Nanobody side chains at the surface of a stress-response A/B barrel protein

How can a binder grip a surface where charged, polar and greasy side chains lie close together? Covering a hydrophobic patch releases water favorably, but covering a charge or an amide is costly unless the binder supplies a partner for it. This is the problem posed by a site spanning helix and strand on a stress-response A/B barrel domain-containing protein from Microbacteriaceae.

Target sequence: MLIHVVSWKIADAAGPEGQQKIASIVAGLESLVGAVPSIRSLRVGPSVVTGPNHWDLGLVVEFNDEVGLEAYQVHPEHQKVGAQIRLLVSGQAVVDFLV

Starting nanobody (VHH) sequence: EVQLVESGGGLVQPGRSLTLSCAASGFTISPYEMTWYRQAPGKQRELVAFIGSRVIIYADSVKGRFTISRDNAKNSIYLQMNSLRPEDTALYYCAAWKEPPGSPNGFKYYWGQGTQVTVSS

Here is the predicted structure of the unmutated complex.
Amino acid sequence: MLIHVVSWKIADAAGPEGQQKIASIVAGLESLVGAVPSIRSLRVGPSVVTGPNHWDLGLVVEFNDEVGLEAYQVHPEHQKVGAQIRLLVSGQAVVDFLV
Amino acid sequence: EVQLVESGGGLVQPGRSLTLSCAASGFTISPYEMTWYRQAPGKQRELVAFIGSRVIIYADSVKGRFTISRDNAKNSIYLQMNSLRPEDTALYYCAAWKEPPGSPNGFKYYWGQGTQVTVSS
């Protein structure tokens, strides 16, 4: 089992524009579940805690293995969503680990 | 200092071709994903072409007419634009998806200043 974890920083996340960005990213990522066969599970949500050490939006995706992660990364539907996310965020960090 | 400098824009007639260049300095482009975006007056910035390590993506409106490429030796990416149309008129931006210099702070876009492409009779 491979766990793919992503965190995003979003400018003015608490304000109306920031909330619209979050909603758009959540909808785009959730749309991948039926479209990308390698996804075993996907959970995405905004941080419920605010502070200087808290980023604004989190994603956890489960894959069978690194082959599943690679299939997700190169998938055309994921690439479209990723290009939109990059226009909306001010930072991204990623950790991939095995369990 | 991370810099991206676009060039090759200009005024051309419909049906003609242009090649845009984006020269990077302050980092080596080889491991990074690079993108061309464009913005027409009164419109939002939109994806034109993306080049990653294994995948190239084009917007539907430019497929078959535009080609993105990478030259690591020149530390540059290019956009070959064929069969240009008036609706391709825009300010074209190069973008790099990378970490800030110094400490690891997560990835963000770095942008060039843009090069204007105008397609008119």
């Amino acid at each position: 089992m491979l766990i793919h974890v992503v965190s995003w920083k979003i400018a003015d996340a608490a304000g109306p524009e920031g909330q619209q960005k979050i909603a758009s990213i959540v909808a785009g990522l959730e749309s991948l579940v039926g479209a990308v066969p390698s996804i075993r599970s996907l959970r995405v949500g905004p941080s419920v805690v605010t502070g200087p050490n808290h980023w604004d939006l989190g994603l956890v995706v489960e894959f069978n293995d690194e082959v599943g992660l690679e299939a997700y990364q190169v998938h055309p539907e994921h690439q479209k969503v990723g290009a939109q996310i990059r226009l909306l965020v001010s930072g991204q960090a990623v950790v991939d680990f095995l369990v | 200092e991370v810099q991206l400098v676009e060039s090759g824009g200009g005024l051309v007639q419909p049906g003609r071709s242009l090649t845009l260049s984006c020269a990077a300095s302050g980092f080596t482009i080889s491991p990074y994903e690079m993108t061309w975006y464009r913005q027409a007056p009164g419109k939002q910035r939109e994806l034109v072409a993306f080049i990653g390590s294994r995948v190239i993506i084009y917007a539907d409106s430019v497929k078959g007419r535009f080609t993105i490429s990478r030259d690591n030796a020149k530390n540059s990416i290019y956009l070959q634009m064929n069969s240009l149309r008036p609706e391709d008129t825009a300010l074209y931006y190069c973008a790099a998806w990378k970490e800030p210099p110094g400490s690891p702070n997560g990835f963000k876009y770095y942008w060039g200043q843009g090069t204007q492409v105008t397609v008119s009779s």

All structures and binding effects described here are computed predictions, not laboratory measurements. Residues are numbered sequentially along each chain, not by an antibody scheme. Each mutant is made from the running best, initially the starting nanobody, and compared with it.

What does p.Phe107Gln do in CDR3?

Prediction: It is expected to hurt. The binder's Phe107 forms a backbone-to-backbone hydrogen bond with target Gln92, on a strand, whereas the mutant cannot be placed reliably. Glutamine has the same backbone groups, so the ring may help seat this loop.

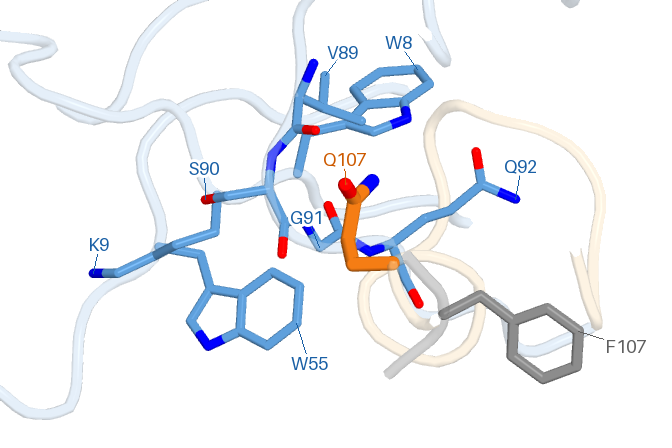
The p.Phe107Gln mutant is laid onto the earlier pose near target Val89 to Gln92, with the old side chain gray, the new one orange and target residues blue. Here and below, any dashes link polar atoms that lie close in one sampled model; the text goes by what most predictions agree on, which may be fewer bonds.

How does p.Arg54Tyr + p.Tyr109Arg fare?

Prediction: The pair is disfavored by the calculation. In the running best, Arg54 of CDR2 touches target Val74 and forms a salt bridge with Glu70, while Tyr109 of CDR3 rests against target Arg86. The mutant has no dependable binding geometry. Losing a charge pair could be responsible, as could bringing two arginines together.

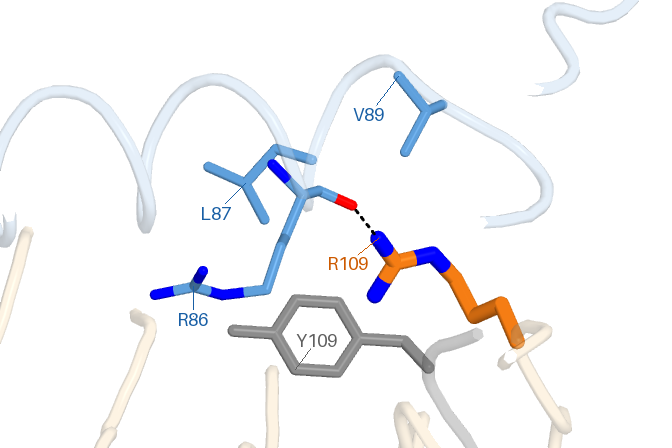
The p.Tyr109Arg replacement is shown with target Arg86, Leu87 and Val89.

What follows from p.Trp97His in CDR3?

Prediction: This mutant is predicted to bind worse. The binder's Trp97 lies against target Arg86 and Gln92. Histidine's smaller ring probably covers less of them, although its position is uncertain.

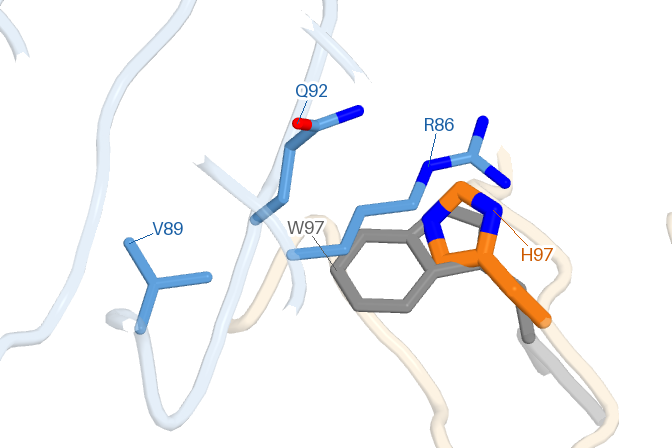
Overlaid on the earlier pose, p.Trp97His appears beside target Arg86, Val89 and Gln92.

Does p.Ile57Tyr in CDR2 make a difference?

Prediction: Binding is expected to stay about the same. Both side chains lean on Gln79 in a target helix, and the ring and hydroxyl find no additional partner. The running best keeps Ile57.

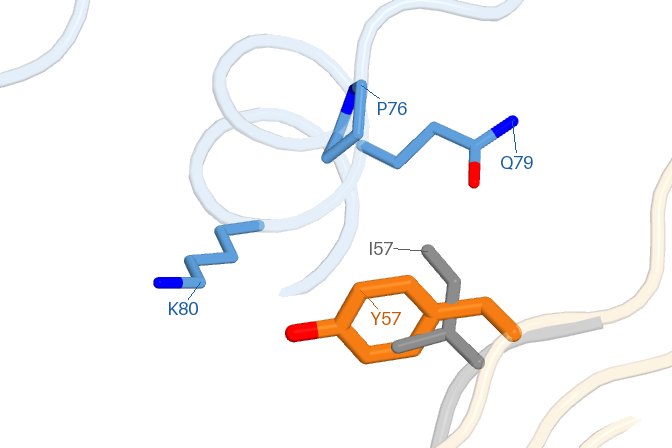
The p.Ile57Tyr replacement is shown with target Pro76, Gln79 and Lys80.

What happens with p.Glu33Trp + p.Trp97Tyr?

Prediction: Together they are expected to reduce affinity. Target Arg86 has a salt bridge to Glu33 of CDR1 as well as contact with the binder's Trp97. The mutant removes the acid and shrinks the ring at 97, and no trustworthy complex emerges. Either change might weaken the hold on that arginine.

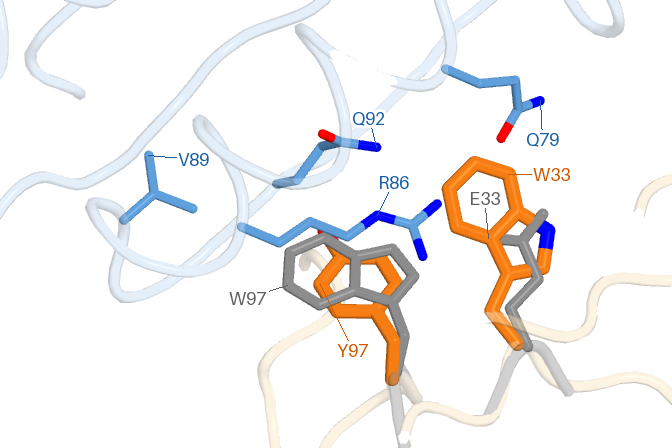
The p.Glu33Trp + p.Trp97Tyr mutant is superimposed on the earlier pose near target Gln79, Arg86 and Gln92.

What is the effect of p.Glu33Gln + p.Val55Leu?

Prediction: The combination is predicted to impair binding. Glutamine keeps the shape of the binder's Glu33 but lacks the charge that pairs with target Arg86. Leucine adds bulk in CDR2, where Val55 meets target Val74. The missing charge is a plausible cause, but the mutant's placement is unresolved and neither replacement is tested alone.

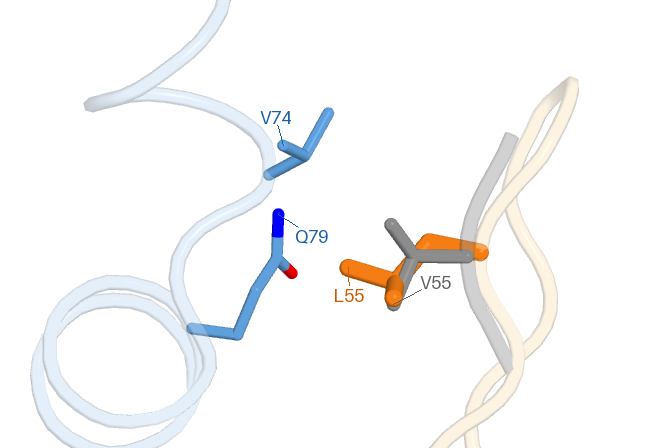
The p.Val55Leu replacement is laid onto the earlier pose beside target Val74 and Gln79.

How does p.Trp97Phe compare?

Prediction: The calculation disfavors it. Phenylalanine keeps a hydrophobic ring at the position facing target Arg86 and Gln92, yet yields no reliable arrangement. Aromatic character alone seems insufficient, perhaps because an arginine lies better against tryptophan's broad, electron-rich face.

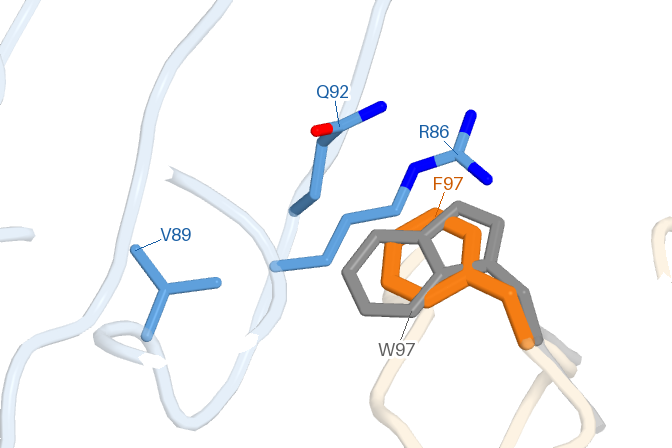
The p.Trp97Phe replacement is drawn with target Arg86, Val89 and Gln92.

And what of p.Trp97Gln?

Prediction: It is expected to hurt. A flexible amide offers hydrogen bonds but little of the flat surface that Trp97 presents to target Arg86 and Gln92, which may explain the result. The new contacts are too uncertain to describe, and the starting nanobody remains the running best.

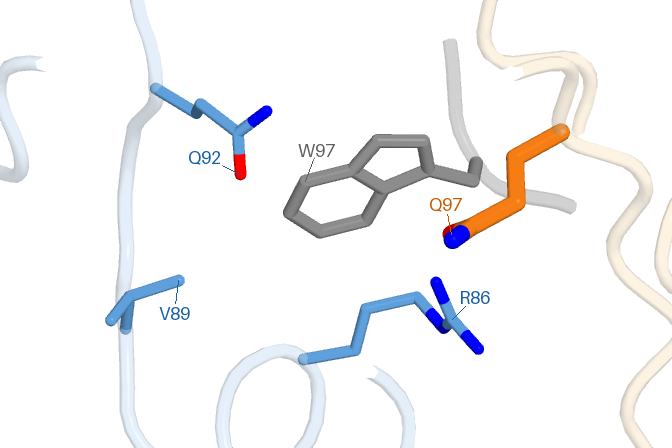
Target Arg86, Val89 and Gln92 are shown around p.Trp97Gln.

What does p.Tyr109Gln do in CDR3?

Prediction: It is predicted to improve binding. Glutamine rests on target Arg86 as tyrosine does, and new contacts appear elsewhere: framework Tyr37 with target Ala83, framework Arg45 with target Leu87, and CDR2 Ile57 with target Pro76. The slimmer, uncharged side chain may let the nanobody settle closer to the helical surface. This mutant becomes the running best.

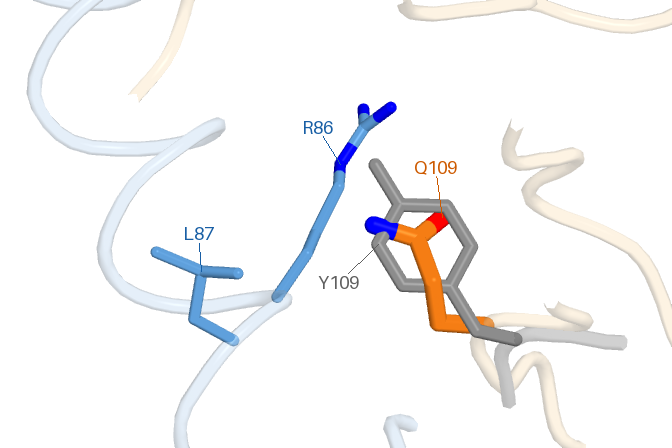
The p.Tyr109Gln replacement is shown beside target Arg86 and Leu87.

How does p.Val55Thr + p.Pro100Asp fare?

Prediction: The pair is expected to enhance affinity. Where Val55 touches target Val74, the similarly sized Thr55 lies against target Gln79 and hydrogen-bonds to it. Position 100 in CDR3 has no persistent target contact before or after.

Other contacts shift too. The backbone hydrogen bond to target Gln92 passes from the binder's Phe107 to Asn105, which also meets target Ser90, and framework Leu47 reaches target Lys80. The binder's Ile57 and Trp97 lose touch with target Gln79 and Gln92, respectively. The new hydroxyl, a loop freed from proline's constraint, or both could account for the gain. Both replacements are carried forward.

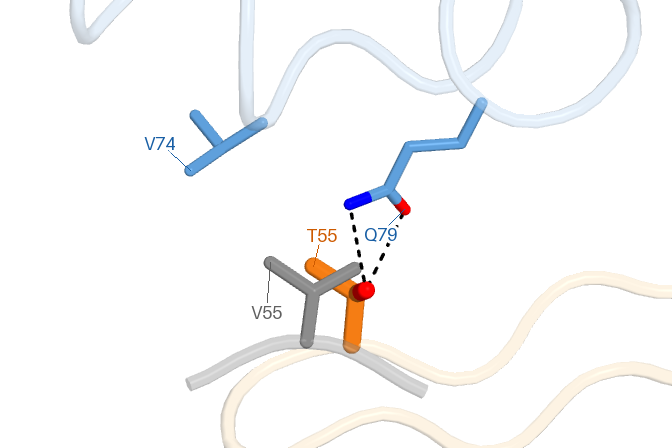
The p.Val55Thr replacement is shown with target Val74 and Gln79.

What follows from p.Thr55Tyr?

Prediction: The mutant is predicted to bind worse. Tyrosine touches both Val74 and Gln79 of the target but loses threonine's hydrogen bond to Gln79. A hydroxyl close to the backbone appears to suit this spot better than one at the end of a ring, and Thr55 stays.

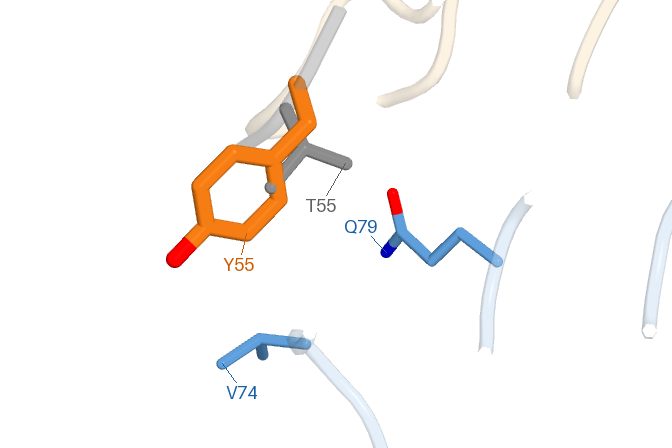
Target Val74 and Gln79 are drawn beside p.Thr55Tyr.

What is the effect of p.Trp97Glu?

Prediction: It is expected to reduce affinity greatly. In the running best, Trp97 still lies against target Arg86. An acid might seem a natural partner for arginine, but no credible bound arrangement results. Glutamate gives up the ring surface and may also repel the binder's own Glu33.

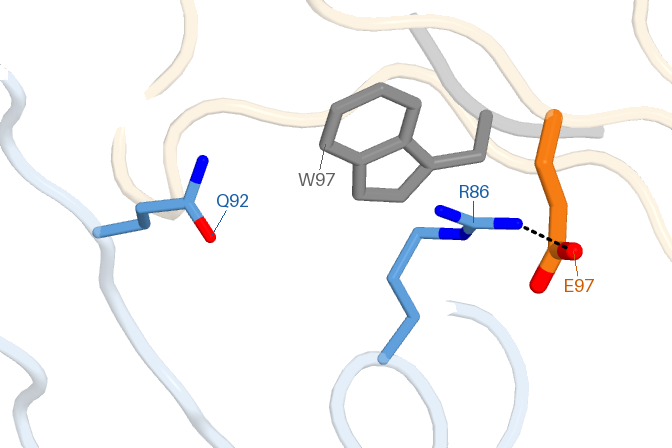
The p.Trp97Glu replacement is shown with target Arg86 and Gln92.

What happens with p.Arg54Asn + p.Phe107Gln?

Prediction: This pair is disfavored by the calculation. Asn54 loses arginine's salt bridge to target Glu70 and finds no lasting partner. Phe107, which in the running best lies along target Val89, Ser90, Gly91 and Gln92, gives way to a glutamine with backbone and side-chain hydrogen bonding to Gln92.

The binder's Ile57, Trp97 and Gln109 gain contact with target Gln79, Gln92 and Arg86, respectively. However, target Lys80 loses both Leu47 and a salt bridge with framework Asp60, and target Ser90 loses Asn105. The gains apparently fail to offset the losses, though the blame cannot be divided between the replacements.

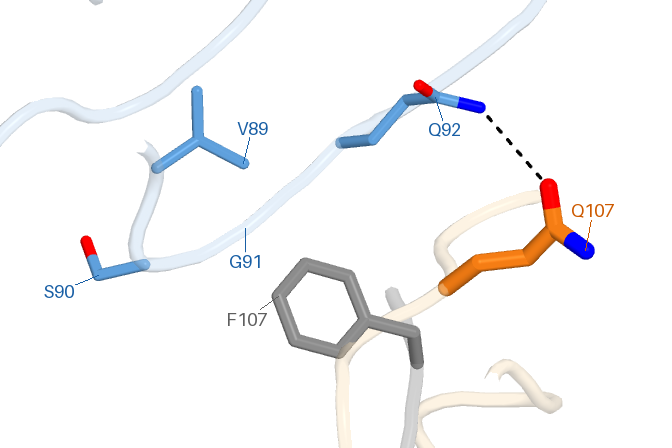
The p.Phe107Gln replacement is shown along target Val89, Ser90, Gly91 and Gln92.

How does p.Trp97Thr compare?

Prediction: It is predicted to impair binding severely. The mutant cannot be positioned with confidence, and a short, branched side chain probably cannot cover target Arg86 as tryptophan does. Trp97 stays.

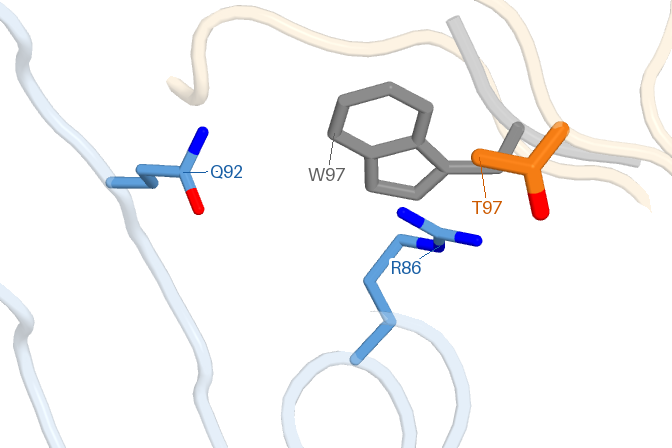
Target Arg86 and Gln92 are drawn with p.Trp97Thr.

Does p.Asn105Thr in CDR3 make a difference?

Prediction: Little change in affinity is expected. Threonine preserves the contact with target Ser90 and the backbone hydrogen bond with Gln92, but lacks asparagine's hydrogen bond to target Lys9. That bond therefore seems to add little. The running best keeps Asn105.

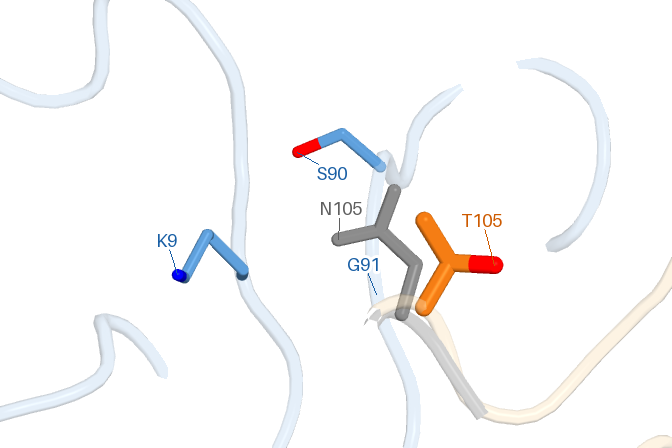
The p.Asn105Thr replacement is shown near target Lys9, Ser90 and Gly91.

What does p.Phe50Met do in CDR2?

Prediction: It is expected to help. Both side chains sit against target Gln79, and with methionine the binder's Ile57 regains its contact with that residue. A flexible chain may accommodate Gln79 more easily than a rigid ring. The replacement is kept.

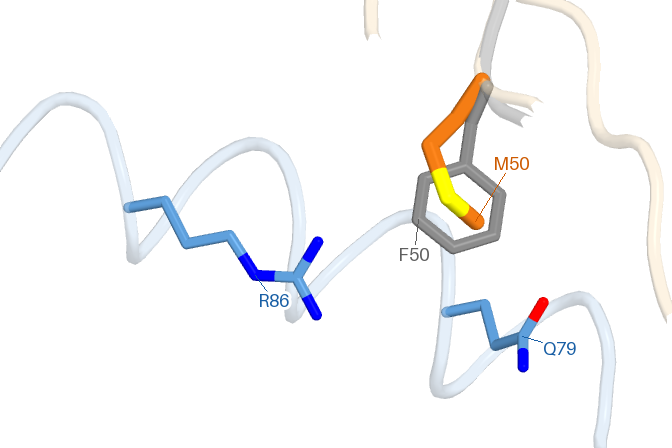
The p.Phe50Met replacement is shown with target Gln79 and Arg86.

The best of the series is p.Phe50Met + p.Val55Thr + p.Pro100Asp + p.Tyr109Gln. It is predicted to bind far better than the starting nanobody, with moderate confidence in the modelled interface.

Its sequence: EVQLVESGGGLVQPGRSLTLSCAASGFTISPYEMTWYRQAPGKQRELVAMIGSRTIIYADSVKGRFTISRDNAKNSIYLQMNSLRPEDTALYYCAAWKEDPGSPNGFKQYWGQGTQVTVSS

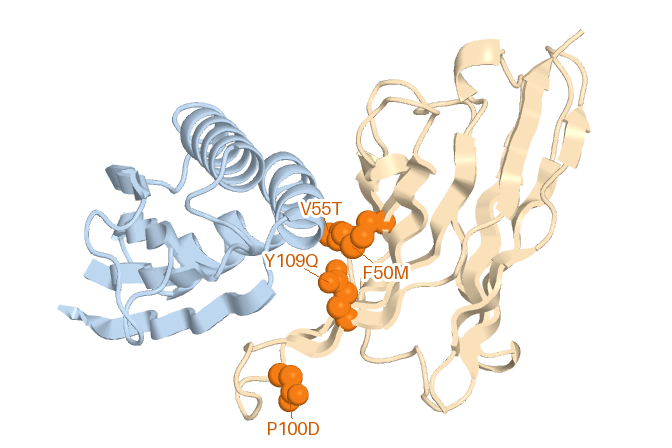
The whole final complex shows the target in pale blue and the binder in pale orange, with side chains that differ from the start as orange spheres.

What does this target want from a binder? The predictions favor surrounding target Arg86 with an acid at 33, tryptophan at 97 and glutamine at 109, which hydrogen-bonds to the arginine's backbone. Around target Gln79 they favor flexible Met50, small hydroxyl-bearing Thr55, and either isoleucine or tyrosine at 57. In the favored design, the binder's Arg54 and Asp60 pair with target Glu70 and Lys80, while framework Tyr37, Arg45, Leu47 and Trp111 together cover target Ala83 and Leu87. Along the target strand, Phe107 supplies a ring, and asparagine or threonine at 105 supplies a backbone hydrogen bond.

The predictions argue against every tested substitute for Trp97, especially glutamate and threonine, and against tyrosine at 55 or glutamine at 107. Removing the charge at 33 or 54 also looks unfavorable, although that evidence comes only from paired replacements.